# Mutating a minibinder against a Paracoccaceae response regulator

The target is a response regulator from Paracoccaceae, possibly a single domain of it.

Target sequence: MTPADPAPPADERPLVLVVEDDLILGMTLVDDLEEAGFAVAGPARSVAEAIRLLAHQRPQAALLDIDLRGETSFPVARALHAQSVPFAFVSGNPPSSLPPEFETAMLLEKPVSPLLLATALEKLMQG

Starting binder: QRLENISNEEFVELVLQHPEIAKKLDDDYREEVEELLEIIREDEDDDSEEGKEKRKEAKKEMKKLRRKFRRQFIRGVEAEERRRRRRRRRRRR

Predicted complex (target, then binder):
Amino acid sequence: MTPADPAPPADERPLVLVVEDDLILGMTLVDDLEEAGFAVAGPARSVAEAIRLLAHQRPQAALLDIDLRGETSFPVARALHAQSVPFAFVSGNPPSSLPPEFETAMLLEKPVSPLLLATALEKLMQG
Amino acid sequence: QRLENISNEEFVELVLQHPEIAKKLDDDYREEVEELLEIIREDEDDDSEEGKEKRKEAKKEMKKLRRKFRRQFIRGVEAEERRRRRRRRRRRR
Repeated sequence: MTPADPAPPADERPLVLVVEDDLILGMTLVDDLEEAGFAVAGPARSVAEAIRLLAHQRPQAALLDIDLRGETSFPVARALHAQSVPFAFVSGNPPSSLPPEFETAMLLEKPVSPLLLATALEKLMQG
Repeated sequence: QRLENISNEEFVELVLQHPEIAKKLDDDYREEVEELLEIIREDEDDDSEEGKEKRKEAKKEMKKLRRKFRRQFIRGVEAEERRRRRRRRRRRR
């Protein structure tokens, strides 16, 4: 742990970063996550916004939509990997393959049930 | 029997099937959502009771906005289905 307990005292729930550019889908995912017992950073709707959130918060895991309105979330995935933060990609139209650097990354197909969300996040955090 | 009672999982599937309706709602409410998210994410240094109250109120507003989005989206889908049914009847007649 850090030298002082990082004190988000209002919320002991694990913090999950959500990166999703669709407002309705992002808001629905946040609701599902909060009901499942997670705190949420986001939804971040761009790579730039997600990177900014990572600079200010320390998520224990992340869920990344692959396609973010004209860009991919791969730069966010790289930043998360550099910080040893586990993540899963989430997609409504999953690609047949991921770039080699992410070929073993967890990939969830939308819609993702609350049970699958909780199970996937627990697996990501087991580390 | 109505779309209003579907699960979040079923709702997301419907959103994926109607991307133009989803995009219009996103565009209509983008600024309001961005303002609320900014308040919720406001610098953690504001530990005052006023700052905490403001973030709490913004979270409540966000939940209300989510319910409003869901309702308006479903209304949009139903309206489109009514237009499709009217178009089909005119073509048959």

All structures and outcomes here come from computational prediction, not from experiment.

## K23Q

Carrying K23Q, the binder is predicted to bind about as well as the starting sequence, our first working design. Lys23, in binder helix 2, sits near the target's similarly charged Arg69. Glutamine removes that repulsion but only grazes the arginine, and binder Leu25 loses contact with target Ile24. These effects may cancel. Lys23 stays.

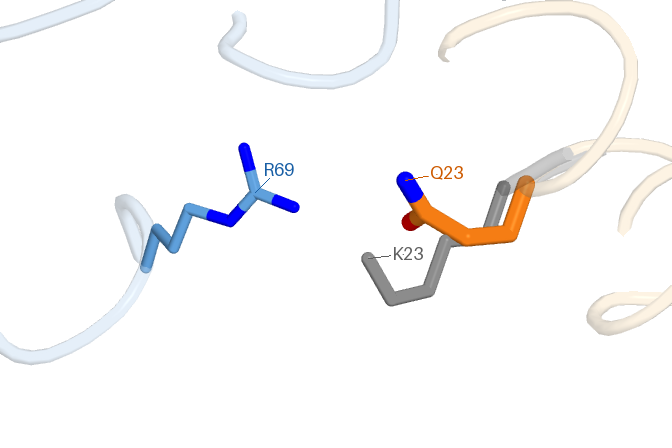
K23Q beside target Arg69, with the old side chain gray, the new one orange and the target blue. In every panel, a dashed line is a polar contact in that particular model; the discussion ignores those that don't recur across predictions.

## V12I

The V12I mutant is modelled to bind more weakly than the working design. In helix 1, either side chain rests against target Leu25, Thr28 and Pro111, so the contacts do not explain the loss. Perhaps there is little room for an extra carbon.

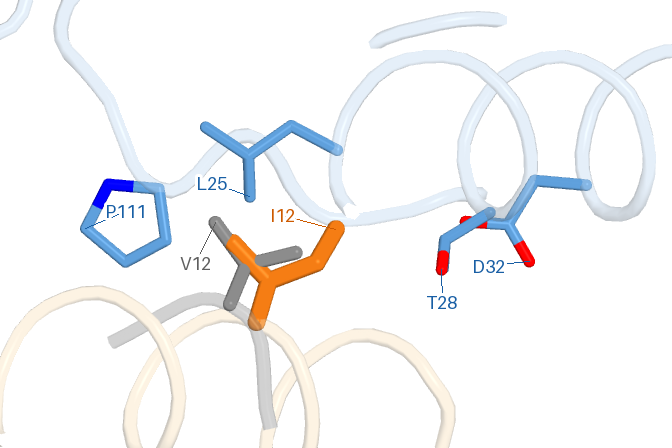
V12I among target Leu25, Thr28 and Pro111.

## F11H and R41H

Together, F11H and R41H produce looser predicted binding. His11 still meets target Ile24, though it is a more polar partner than phenylalanine. In helix 2, His41 trades a salt bridge to target Glu49 for a hydrogen bond. Binder Asp26 and Glu34 also lose polar links to the target. Neither mutation can be blamed alone.

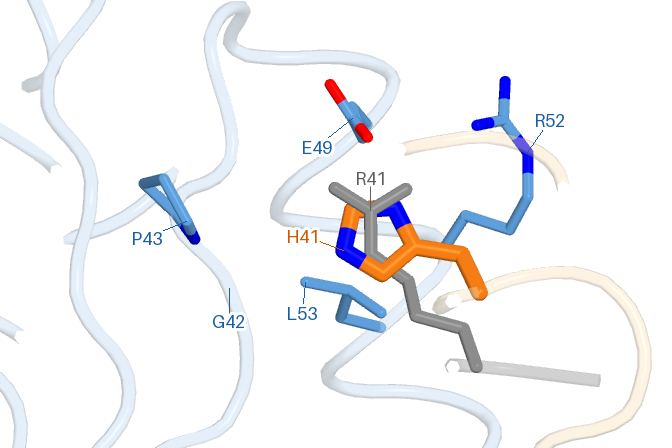
R41H near target Glu49, Arg52 and Leu53.

## N8R

If the binder takes on N8R, its engagement with the target is expected to suffer. Asn8, in helix 1, lies against target Thr28 and hydrogen-bonds to Asp32. Arginine forms salt bridges with target Asp31, Asp32 and Glu35 but leaves Thr28. Close fit seems to matter more here than complementary charge.

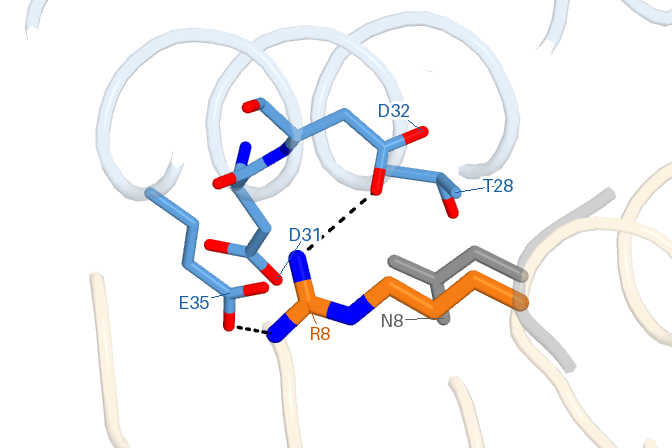
N8R with target Thr28, Asp31, Asp32 and Glu35.

## R41H and K52R

With R41H and K52R, predicted affinity improves, and this mutant becomes the working design. Arg41 pairs with target Glu49 but also lies near the target's positive Arg52. Histidine gives up both, keeps contact with target Leu53 and hydrogen-bonds to the backbone of Gly42. Binder position 52, in helix 3, makes no lasting contact either way, so His41 is the likelier contributor, though it is not tested alone.

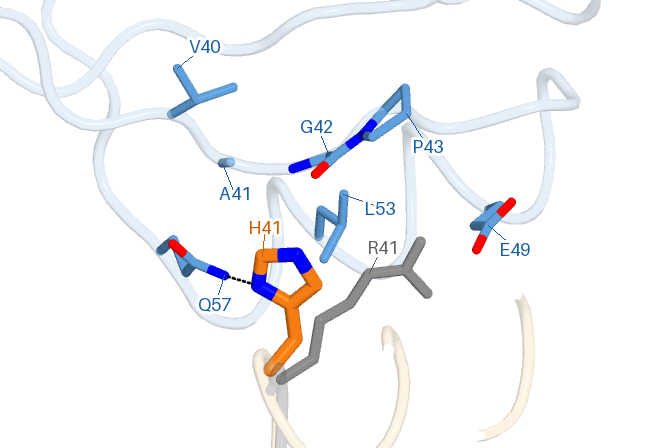
R41H near target Gly42, Glu49 and Leu53.

## F11W and L37I

The complex bearing F11W and L37I is predicted to be far looser than with the working design. Trp11 loses the contact Phe11 makes with target Ile24, and binder Val12 leaves target Thr28. Position 37, in helix 2, only skims the target before and after. The bulky tryptophan is the more plausible cause.

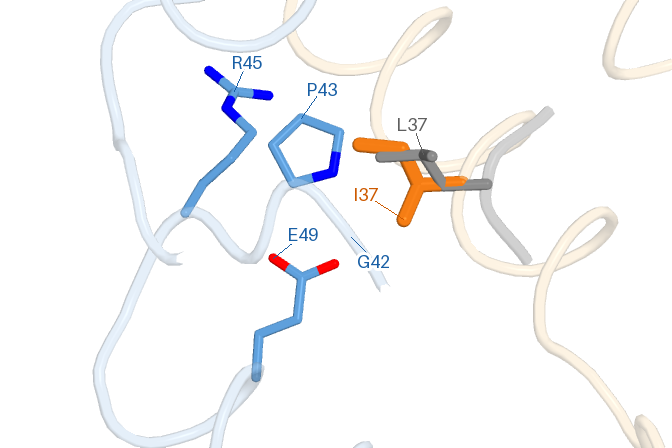
L37I beside target Gly42, Pro43, Arg45 and Glu49.

## N8I and Y29F

Carrying N8I and Y29F, the design is computed to be a far weaker binder. Isoleucine cannot make the hydrogen bonds that Asn8 now forms with target Asp31 and Asp32, and it loses Thr28 too. Phe29, in helix 2, merely brushes target Leu23, where tyrosine has no stable contact. The contacts point toward position 8.

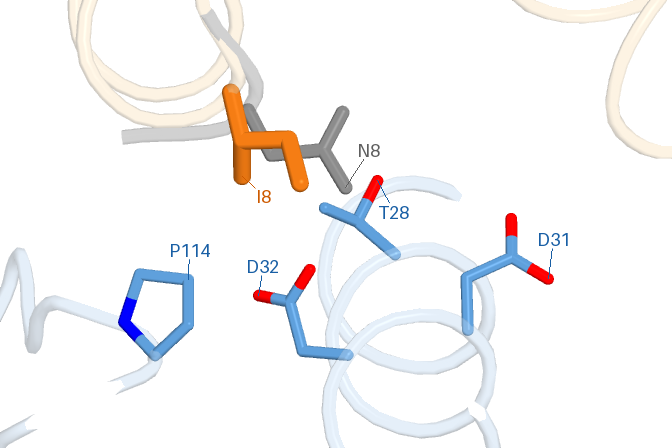
N8I with target Thr28, Asp31 and Asp32.

## N8Q and F69M

The mutant with N8Q and F69M binds more weakly in the prediction. Gln8, a carbon longer than asparagine, keeps the hydrogen bond to target Asp32 but loses Asp31 and Thr28. In helix 3, Met69 retains target Leu23 and Ile24 but lacks phenylalanine's contact with Met27. Either loss could matter.

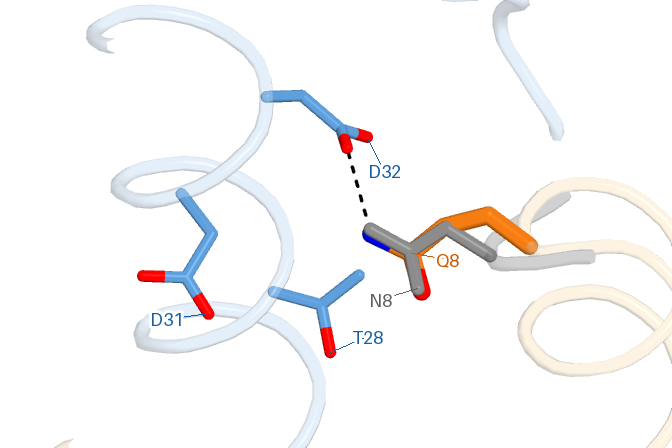
N8Q with target Thr28, Asp31 and Asp32.

## E9I and H41F

Compared with the working design, E9I and H41F produce looser modelled binding. Ile9, in helix 1, adds target Pro114 to its neighbours Pro111 and Ser113. Phe41 spreads onto target Val40 and Ala41 but loses the hydrogen bond to Gly42. Binder Glu34 and Arg66 also lose their salt bridges, and the extra packing apparently fails to compensate.

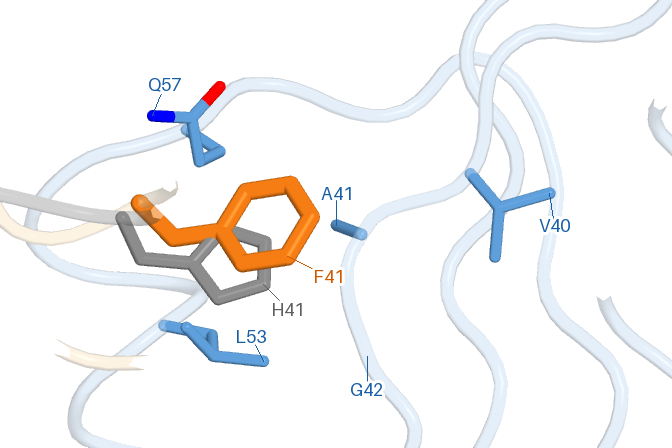
H41F against target Val40, Ala41, Gly42, Leu53 and Gln57.

## L16Q

If the binder takes on L16Q, binding is expected to be impaired. Leu16, in helix 1, leans on target Lys110, which glutamine hardly reaches. Lysine has a long hydrocarbon stem beneath its charge, which may explain why a nonpolar neighbour suits it.

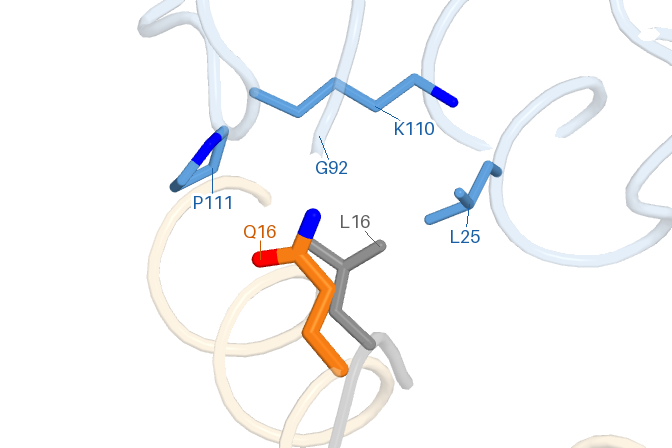
L16Q near target Lys110 and Pro111.

## H41F and R70P

With H41F and R70P, predicted affinity falls sharply. The mutant cannot be placed reliably on the target, so its contacts are unknown. Binder Arg70 has no stable target contact to lose, but it lies in helix 3, and proline tends to break helices. A disturbed fold may add to any cost of replacing His41.

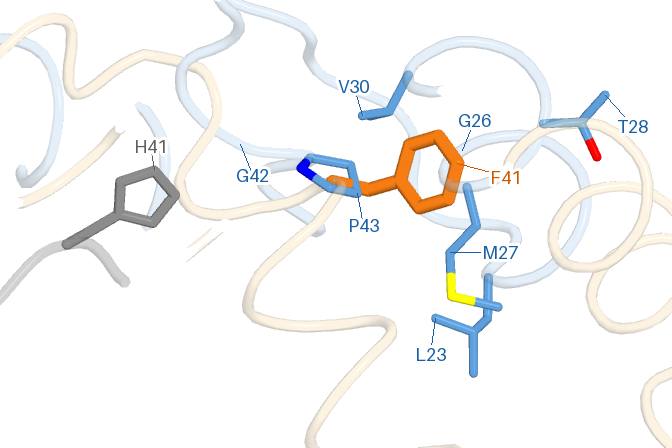
H41F, with the mutant overlaid on the working design's pose and target Met27, Gly42 and Pro43 among the residues drawn.

## V15A and D26Y

The complex bearing V15A and D26Y is predicted to be far looser, again with no trustworthy binding geometry. In the working design, Val15 of helix 1 covers target Leu25, while Asp26 of helix 2 hydrogen-bonds to the target's Leu23 backbone and pairs with Arg45 and Arg69. Shrinking the first or removing the second's charge could each be costly.

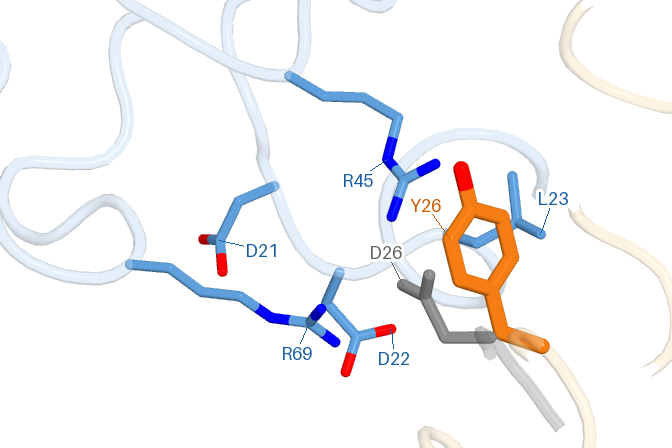
D26Y overlaid on the working design's pose, near target Leu23, Arg45 and Arg69.

## R66K

Carrying R66K, the binder is predicted to be weaker. In helix 3, both side chains contact target Met27 and form a salt bridge with Asp31, so the contacts leave the result unexplained. Arginine's broad, flat charged group may simply fit better.

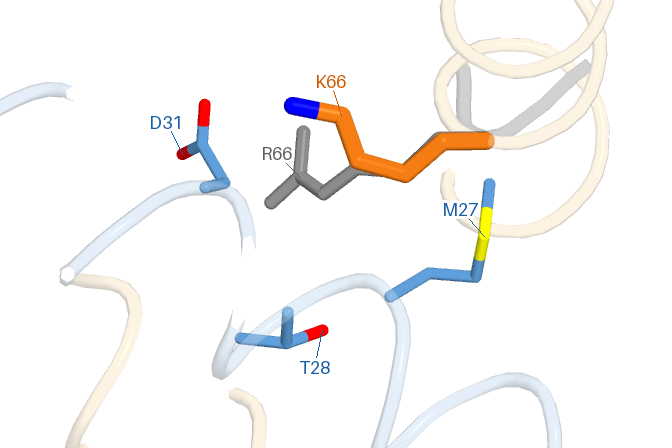
R66K beside target Met27, Thr28 and Asp31.

## Y29F

The Y29F mutant is modelled to bind more strongly and becomes the working design. Without the hydroxyl, the ring gains only a glancing contact with target Leu23, too little to explain the gain clearly. The result also implicates N8I in the earlier loss from N8I with Y29F.

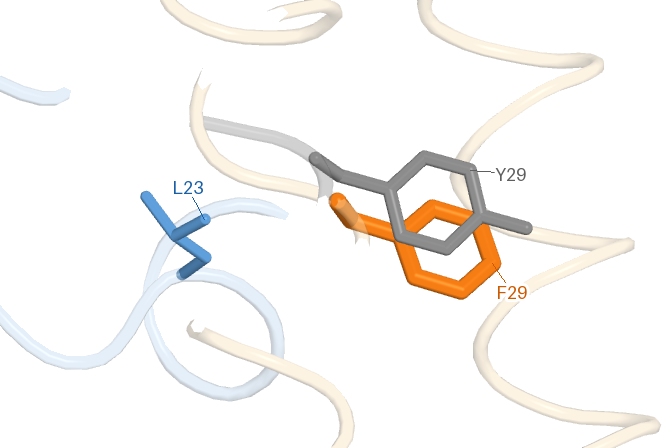
Y29F beside target Leu23.

## V12T and R30E

Together, V12T and R30E produce tighter predicted binding, and both are carried forward. Arg30, in helix 2, touches target Leu23 but faces the positive Arg45 and Arg69. Glutamate replaces that repulsion with a salt bridge to Arg45. Thr12, about the size of valine, keeps target Leu25 and Pro111 but loses Thr28. The charge reversal is the likelier source of the gain, although neither mutation is isolated.

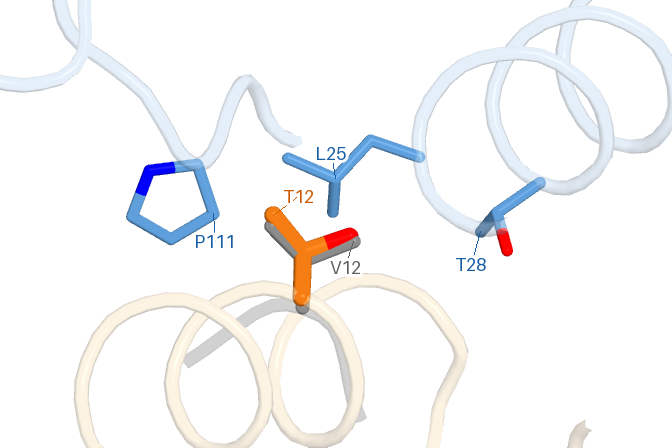
V12T among target Leu25, Thr28 and Pro111.

## L16Q on the updated design

If this binder takes on L16Q, its engagement is again expected to weaken. Glutamine exchanges leucine's packing against target Lys110 for faint contacts with Gly92, Lys110 and Pro111. The preference for leucine thus holds in both backgrounds.

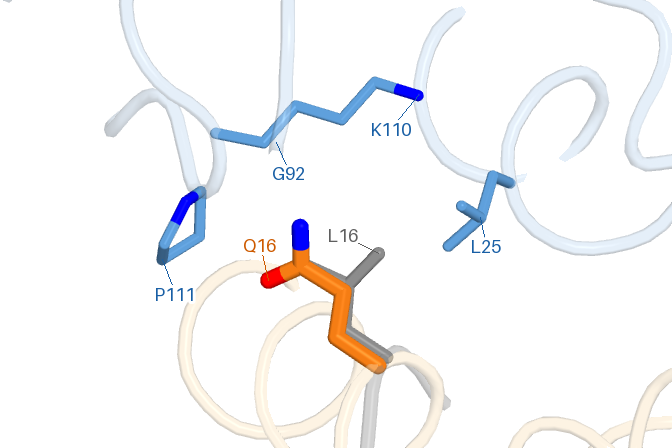
L16Q near target Gly92, Lys110 and Pro111.

## N8S and A22L

With N8S and A22L, computed affinity worsens greatly. Ser8 keeps a hydrogen bond to target Asp32 but loses Asp31 and Thr28. In helix 2, Leu22 presses a nonpolar group against the target's charged Asp22, which alanine scarcely meets. Both changes may contribute.

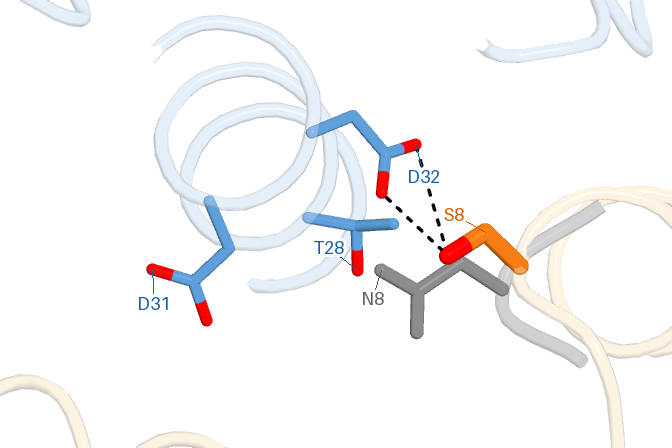
N8S with target Thr28, Asp31 and Asp32.

## D26Q and H41R

The complex bearing D26Q and H41R is predicted to be far looser. Gln26 touches target Leu23 and Ile24 but lacks aspartate's hydrogen bond to the Leu23 backbone and its salt bridge to Arg45. Arg41 regains target Glu49 at the expense of hydrogen bonds to Gly42 and Gln57 and the surrounding packing. The two effects cannot be separated.

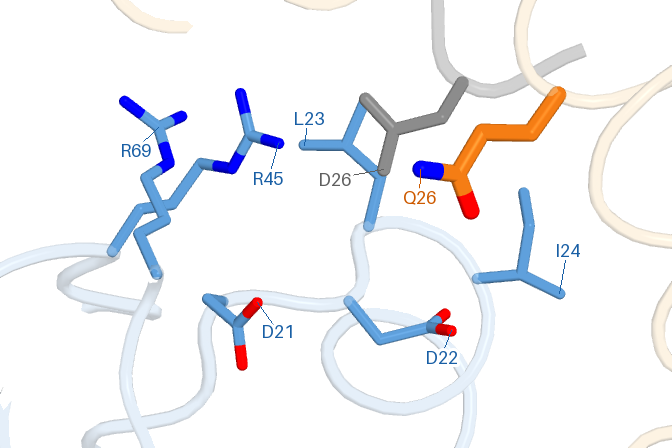
D26Q near target Leu23, Ile24 and Arg45.

## The resulting design

The best design carries V12T, Y29F, R30E, R41H and K52R, and its predicted binding is far better than that of the starting sequence.

Final binder: QRLENISNEEFTELVLQHPEIAKKLDDDFEEEVEELLEIIHEDEDDDSEEGREKRKEAKKEMKKLRRKFRRQFIRGVEAEERRRRRRRRRRRR

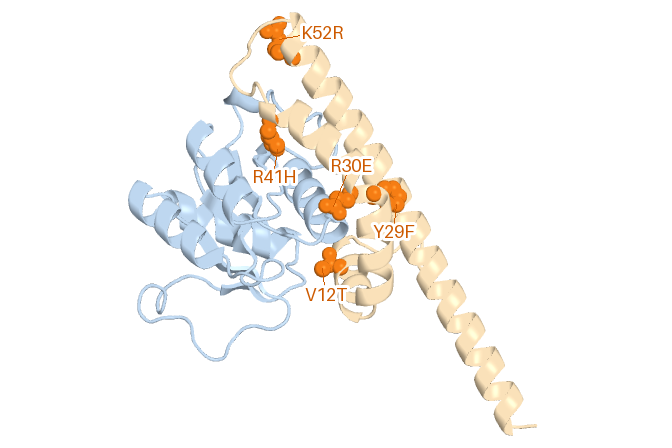
The final complex, with the target pale blue, the binder pale orange and the side chains that differ from the start as orange spheres.

## What this target wants

The predictions favor nonpolar cover for target Leu23, Ile24, Leu25 and Met27, supplied by binder Phe11, Val15, Val33, Met62 and Phe69. They also favor leucine at position 16, against target Lys110, and a compact valine or threonine at 12.

Around that patch, they favor closely fitted polar groups: binder Asn8 for target Asp31 and Asp32, Arg66 for target Asp31, and His41 for the target's Gly42 backbone. Acidic side chains at binder positions 26, 30 and 34 complement target Arg45. At the edge of the interface, position 29 does better with phenylalanine than tyrosine.

The predictions argue against extra bulk at 12, glutamine at 16, lysine at 66 and replacing Asn8. Less certainly, since the evidence comes from paired mutations, they discourage changing Phe11 or Asp26, putting phenylalanine at 41, and introducing proline into helix 3.